User: Here are a target, the ribonuclease VapC from Bacillota, and a 94-residue minibinder.

Target: MKDNRNGPRRTISVSRRYVLDACALLAFLQDEPGAQMIEDLLVADDTEVFVSAINLGEVFYVIHRSFGEAAATEVETRLLETPKVRVLEASWARVRSAAKLKAGGGISFADCFGAALANEMDAILVTSDADFRQLESDGRTRIAWLA

Starting design: MKSFEELFEELIEILEKYFEKMEEDPEETDELLEEARKILQEYLDELERYRAPRGDKSKYMAFYRELFIIIILLYSGESKNEQAKERVERLKKR

Structure prediction before any mutation:
């Protein structure tokens, strides 16, 4: 009676790409609403997960403020040593892309890095920050809303 | 290779020893915390290699996240030790 599910031959899979901004990372780390979505993205074999170094910096100072520098350093180390999470540097090209979004107004410069990176990687930005609603409605950034 | 259950049990044992020793020997508690970090990393490495049905991997990721939060609390200083201890006890019941 053994169900021998030899799946079909593996086809070339198309990875689903996501950028986590600081609020998404913090929701995961602090067990806030939406943490389950982040867990699901991290365990799925068909996803790629990216983080702007600028948004990692935001996570660092938020944790530093709330829990101290040693805790913030541990968070930094764990995220950098998580191969599923690709932290990407803020090259001048990325800074310029964020600046172009900032010129439209309505979101902070730091938030523009997450959105710009999502556009660069052809990815979906994961956030709970309502400031992104205008970018979504304008079709300038695709968004998966946390919680 | 150690199973997730073995790694979990080792980590819990170290954390319990940490709570037992935390007012007696700061150097021993620092060493215990460093060892906990290494085991947590080993847990993460195994999770990244794990090839299983999606539901199984999600359970182990949830345990990893909780263990990670516990270790962050311990790095935050003594004021957070009771929170960390409470989380360990709840995690043991799951």
């Amino acid at each position: 009676m053994k169900d021998n599910r030899n799946g079909p031959r593996r086809t070339i899979s198309v990875s689903r790409r996501y950028v986590l901004d600081a609020c998404a990372l913090l929701a995961f780390l602090q067990d806030e609403p939406g943490a389950q979505m982040i867990e699901d993205l991290l365990v799925a074999d068909d996803t790629e997960v990216f983080v702007s170094a600028i948004n990692l910096g935001e996570v660092f100072y938020v944790i530093h403020r709330s829990f101290g520098e040693a805790a913030a350093t541990e968070v930094e180390t764990r995220l950098l040593e998580t191969p599923k999470v690709r932290v990407l540097e803020a090259s001048w090209a990325r800074v310029r892309s964020a600046a172009k979004l900032k010129a439209g107004g309505g979101i902070s410069f730091a938030d523009c890095f997450g959105a710009a990176l999502a556009n660069e990687m052809d990815a979906i930005l994961v956030t709970s920050d309502a400031d992104f609603r205008q970018l979504e409605s304008d079709g300038r950034t695709r968004i998966a809303w946390l919680a | 290779m150690k199973s997730f259950e073995e790694l979990f049990e080792e980590l819990i044992e170290i954390l319990e020893k940490y709570f037992e020793k935390m007012e007696e020997d700061p150097e021993e508690t620092d060493e215990l915390l460093e060892e906990a970090r290494k085991i947590l990393q080993e847990y993460l490495d195994e999770l990244e290699r794990y090839r299983a049905p999606r539901g199984d991997k999600s359970k182990y990721m949830a345990f990893y996240r909780e263990l990670f939060i516990i270790i962050i609390l311990l790095y935050s200083g003594e004021s957070k030790n009771e929170q960390a201890k409470e989380r360990v006890e709840r995690l043991k019941k799951r």

How does the binder sit?

Advisor: All structures and binding outcomes here are computed predictions, not laboratory measurements. Binder helix 3 lies across target Phe28, Leu29, Val43 and Val75, and beside the acidic Asp31 and Glu39. Helix 2 runs along target Glu74, Arg78 and Thr82.

User: Does F68Y weaken or strengthen the grip?

Advisor: It greatly weakens the predicted grip. Binder Phe68, in helix 3, rests against target Leu29, Val75 and Arg78. With tyrosine, no reliable pose emerges, perhaps because its hydroxyl suits this largely greasy site poorly.

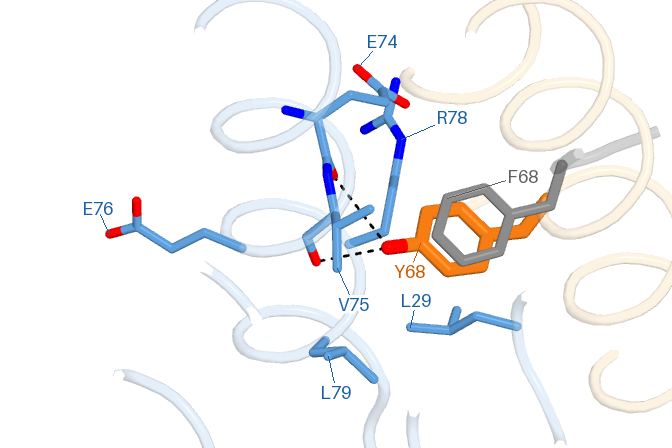
F68Y near target Leu29, Val75 and Arg78, with the old side chain gray, the new orange and target residues blue. In every panel, a dashed line is a polar contact in that particular model; the text follows the consensus of the predictions, so the two can differ.

User: Predict how Q41M, Y64N, F68L and Y75D together affect complex formation.

Advisor: It is predicted to be strongly disfavoured, with no dependable placement. The step removes binder Gln41's hydrogen bond to target Arg78 and three aromatic rings, and may put aspartate near target Glu74. No single mutation can be blamed.

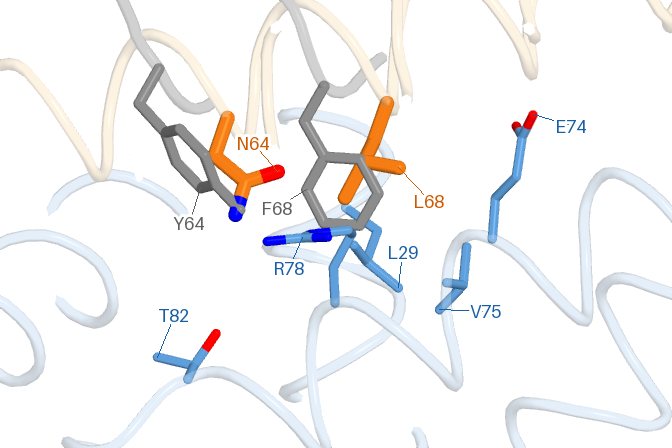
F68L and Y64N near target Leu29, Val75 and Arg78.

User: Does binding rise after Y75A?

Advisor: Yes, predicted binding rises sharply. Binder Tyr75, in helix 3, leans on target Ala70, Ala71 and Glu74, which alanine only grazes. Elsewhere, binder Gln41 gains a hydrogen bond to target Glu81's backbone, Ser58 bonds to target Asp40, and Leu73 meets target Phe67. Losing the ring plausibly lets the binder settle better. This becomes the parent sequence.

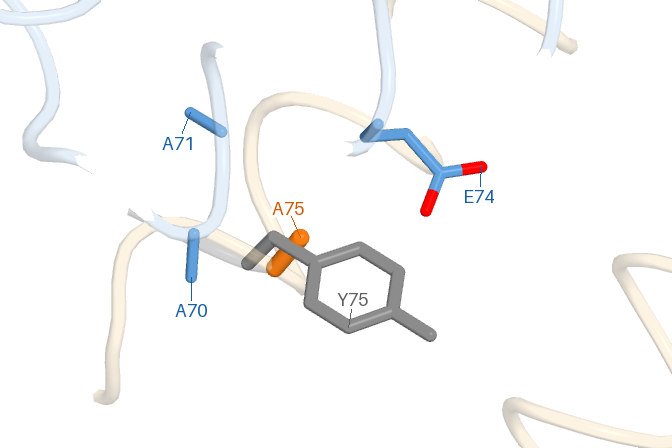
Y75A beside target Ala70, Ala71 and Glu74.

User: Should L47F keep, gain or lose binding?

Advisor: It is predicted to lose binding. Neither side chain at this helix 2 position touches the target steadily, yet binder Ser58's bond to target Asp40 disappears. The effect is presumably indirect.

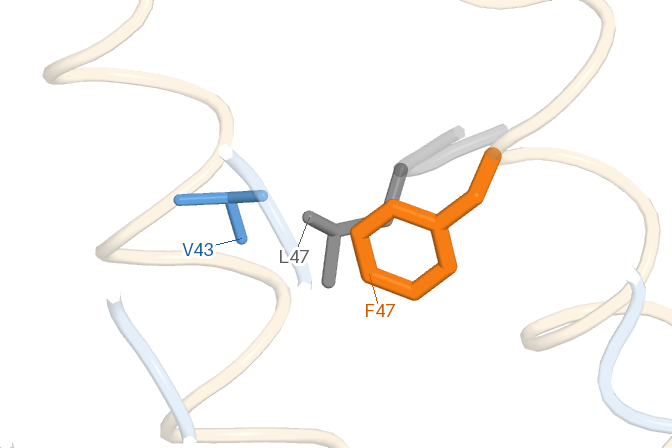
L47F with target Val43.

User: Combining L47E, S58A, R65Y and F68K would impair recognition. True?

Advisor: True, predicted recognition is severely impaired, and the pose is uncertain. Binder Arg65's salt bridges to target Asp31 and Glu39 go, as does Ser58's hydrogen bond, while a charge replaces Phe68's ring. Any of these could contribute.

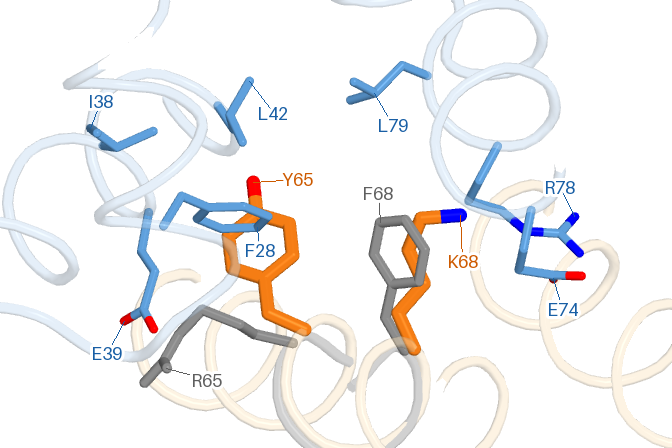
R65Y and F68K laid onto the parent's pose, near target Phe28, Glu39 and Arg78.

User: Are Q41L, L44V, Y64F and R65F together likely to hurt the interaction?

Advisor: Yes, badly, in the prediction, which finds no convincing pose. Leucine cannot make binder Gln41's hydrogen bonds, nor phenylalanine Arg65's salt bridges. Binder Leu44 and Tyr64, which contact target Thr82 and Arg78 respectively, change too, so the cause is unresolved.

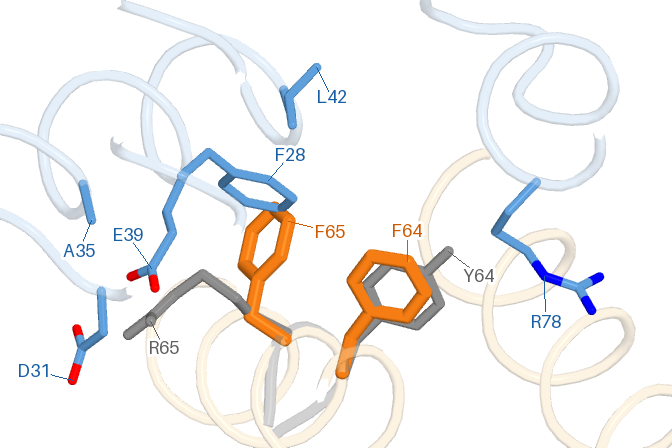
R65F and Y64F laid onto the parent's pose, near target Asp31, Glu39 and Arg78.

User: What does R65H alone do to the grip?

Advisor: The modelled grip is far weaker, with no settled pose. From helix 3, binder Arg65 lies against target Phe28 and pairs with both Asp31 and Glu39. Histidine, shorter and mostly neutral, probably cannot bridge those acids.

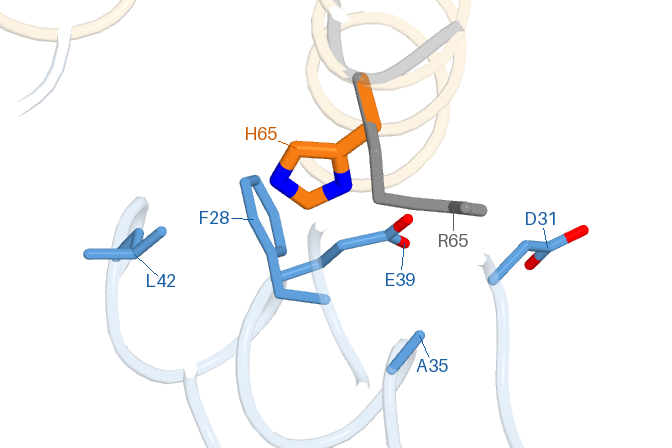
R65H laid onto the parent's pose, near target Phe28, Asp31 and Glu39.

User: How does complex formation fare with L47V, E48V, A62I and A75Y?

Advisor: It is predicted to be heavily disfavoured, leaving the placement unclear. Valine forfeits binder Glu48's hydrogen bond to target Lys84's backbone, isoleucine adds bulk by target Glu39, and the ring returns at 75. Their effects cannot be separated.

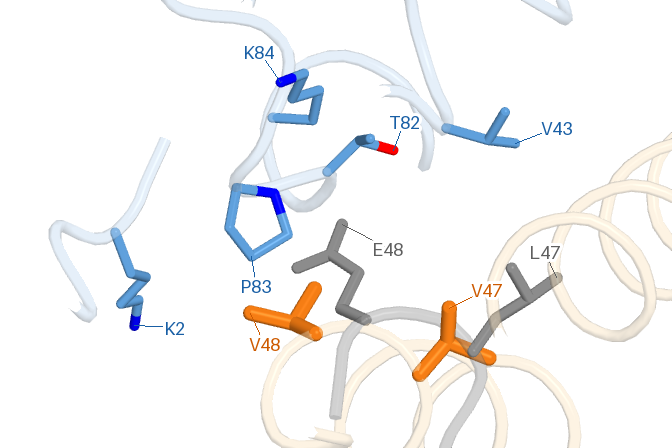
E48V and L47V near target Val43, Pro83 and Lys84.

User: Does L44F raise binding?

Advisor: No, computed binding falls steeply. Binder Leu44, in helix 2, fits against target Thr82. Phenylalanine yields no trustworthy pose, suggesting too little room for a ring.

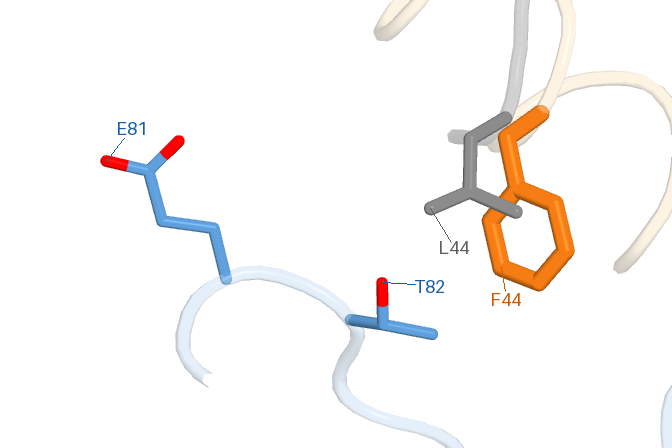
L44F beside target Glu81 and Thr82.

User: Is I71N expected to keep, gain or lose binding?

Advisor: A large loss is expected. Binder Ile71, in helix 3, rests on target Glu74, and asparagine hydrogen-bonds to it instead. However, helix 2 loses contacts with target Glu81, Thr82 and Pro83. The nonpolar side chain may help keep the binder seated.

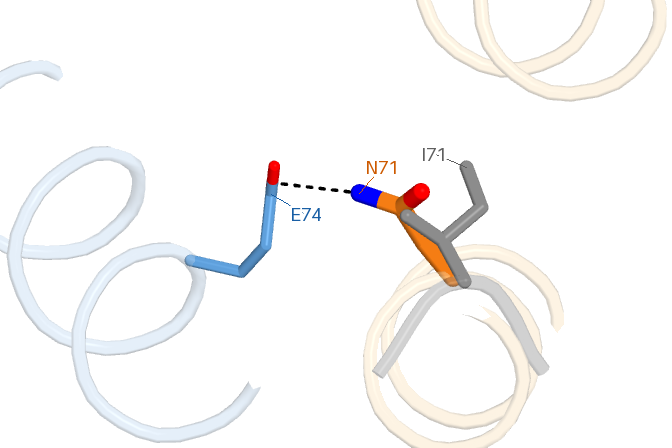
I71N beside target Glu74.

User: L47R would impair recognition. True?

Advisor: True, the predicted impairment is severe, with no reliable pose. Binder Leu47 has no steady target contact, so contacts don't explain this. It may support the binder's own fold.

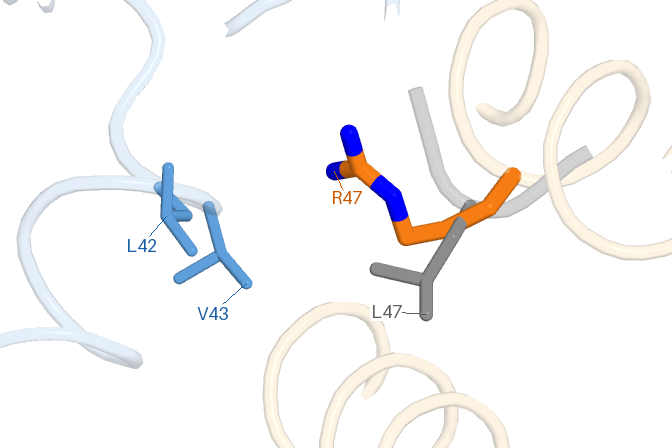
L47R near target Leu42 and Val43.

User: Is F68I likely to hurt the interaction?

Advisor: No, the predicted interaction stays about the same. Isoleucine keeps target Arg78 but loses Leu29 and Val75. Binder Arg65 gains contact with target Ala35 and Ile72 with target Glu74, while Gln41's bond to target Glu81 and Leu73's contact lapse. A ring seems dispensable here, but the parent sequence retains Phe68.

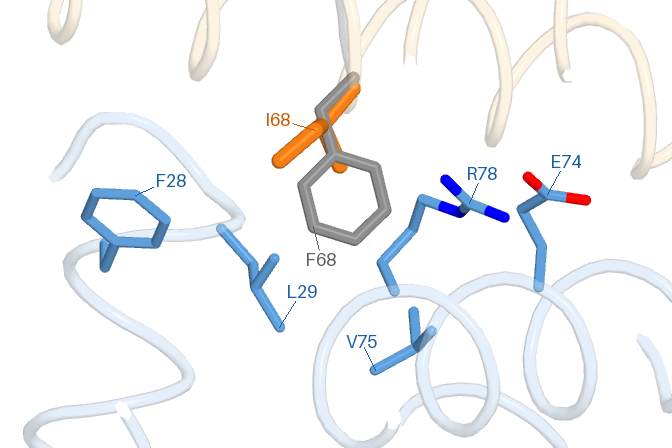
F68I near target Leu29, Val75 and Arg78.

User: Does A62H weaken or strengthen the grip?

Advisor: It strengthens the predicted grip. Binder Ala62, in helix 3, only brushes target Glu39, whereas histidine lies against it and forms a hydrogen bond. Binder Arg65 also bonds to target Phe28's backbone, and Arg87 pairs with target Asp31. These gains apparently outweigh losing Ser58's bond and Leu73's contact. His62 joins the parent sequence.

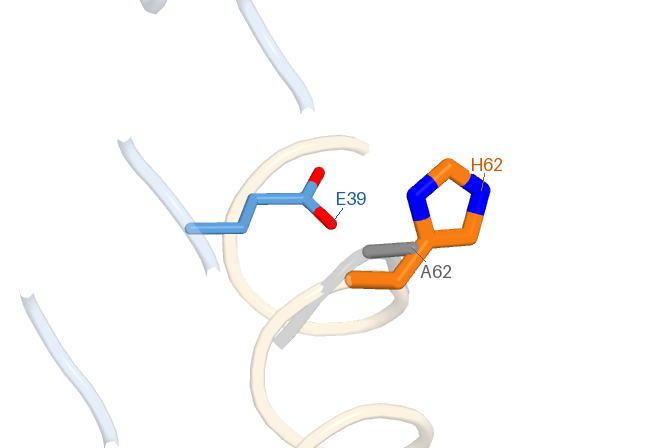
A62H beside target Glu39.

User: Predict complex formation with R37Q, R54Q, S58K and S76G.

Advisor: It is predicted to be favoured. In helix 2, binder Gln37 replaces a salt bridge to target Glu74 with a hydrogen bond, removing a positive charge near target Arg78. In helix 3, Gln54 bonds to target Asp45 and Val43's backbone, where arginine had no steady contact. Binder Lys58, like serine, only skims the target, and Gly76 loosens contact with target Phe67. All four enter the parent sequence, though none can be credited individually.

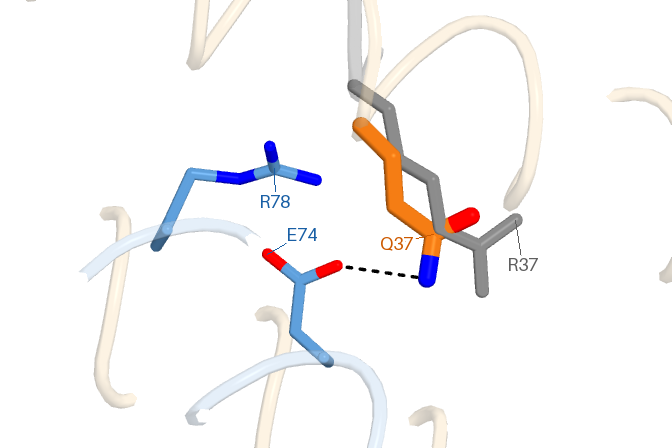
R37Q beside target Glu74 and Arg78.

User: Does binding rise after R87Y?

Advisor: No, predicted binding drops sharply. Binder Arg87, in helix 4, forms a salt bridge with target Asp31, which tyrosine scarcely reaches. That charge pairing appears important.

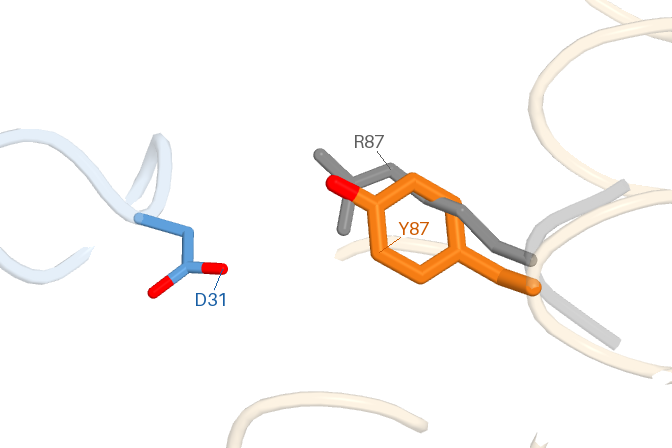
R87Y beside target Asp31.

User: Should Q37Y keep, gain or lose binding?

Advisor: It is expected to lose binding. Tyrosine still touches target Glu74 but lacks glutamine's hydrogen bond. Binder Ile72 gains target Phe67, while Leu40 leaves target Arg78 and Ile71 leaves Glu74. The ring may displace its neighbours.

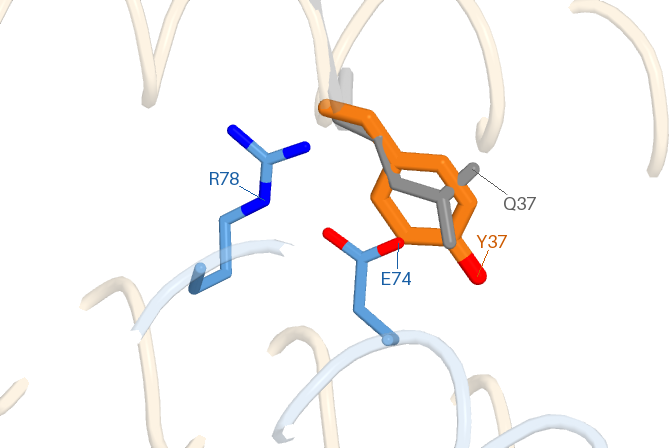
Q37Y beside target Glu74 and Arg78.

User: Combining K57L, I69L, L73Q and R87F would impair recognition. True?

Advisor: True, predicted recognition suffers greatly, with no clear pose. Binder Lys57 and Arg87 give up salt bridges to target Asp45 and Asp31 respectively, and Ile69, against target Leu29, changes shape. The lost charges are plausible but unproven causes.

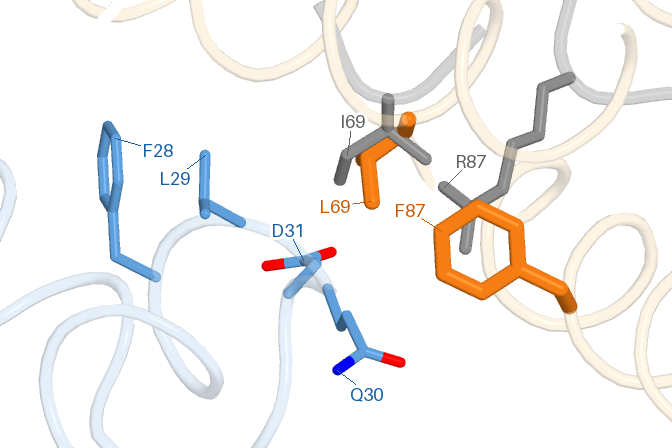
I69L and R87F near target Leu29 and Asp31.

User: Would L40F, Q41N, R51L and Y64F together hurt the interaction?

Advisor: Yes, considerably, in the prediction, and no dependable pose remains. Asparagine may be too short for binder Gln41's bonds to target Arg78 and Glu81, and Phe40 may crowd that arginine. Binder Arg51 and Tyr64 have little target contact, but cannot be ruled out.

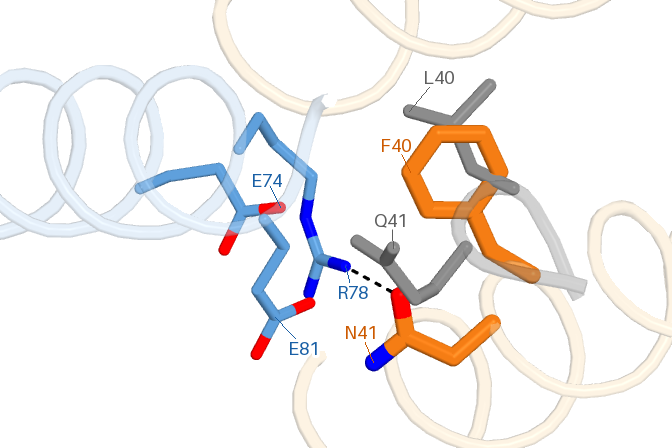
Q41N and L40F near target Arg78 and Glu81.

User: Which design is best overall, and what does this target want?

Advisor: The best carries Y75A, A62H, R37Q, R54Q, S58K and S76G. It is predicted to bind far better than the start, with a confidently modelled interface.

Final design: MKSFEELFEELIEILEKYFEKMEEDPEETDELLEEAQKILQEYLDELERYRAPQGDKKKYMHFYRELFIIIILLAGGESKNEQAKERVERLKKR

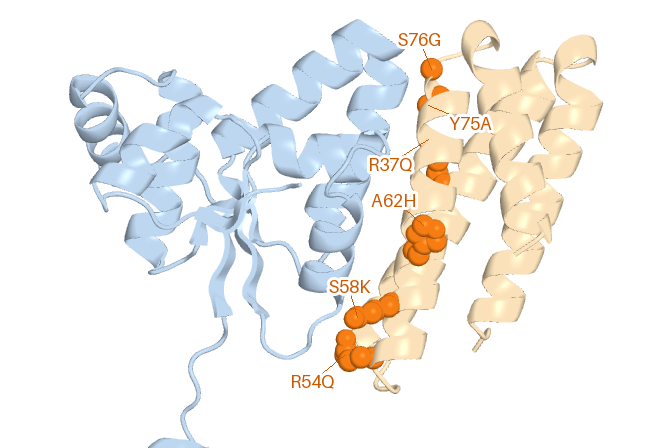
The final complex, target pale blue and binder pale orange, with side chains that differ from the start as orange spheres.

The predictions favor a nonpolar centre, with binder Met61, Phe68, Ile69 and Ile72 covering target Phe28, Leu29, Val43 and Val75, and Ile71 against target Glu74. Isoleucine also serves at 68.

Around it, they favor partners for the target's acids: binder Arg65 for Asp31 and Glu39, Arg87 for Asp31, and His62 for Glu39. Binder Gln37, Gln41, Gln54 and Lys57 supply further polar contacts, although only Gln37 is tested alone.

They favor a small side chain at binder position 75 and leucine at 44 and 47. The changes to avoid are aromatic rings at 37, 44, 47 or 75, arginine at 47, tyrosine at 68, asparagine at 71, and giving up Arg65 or Arg87.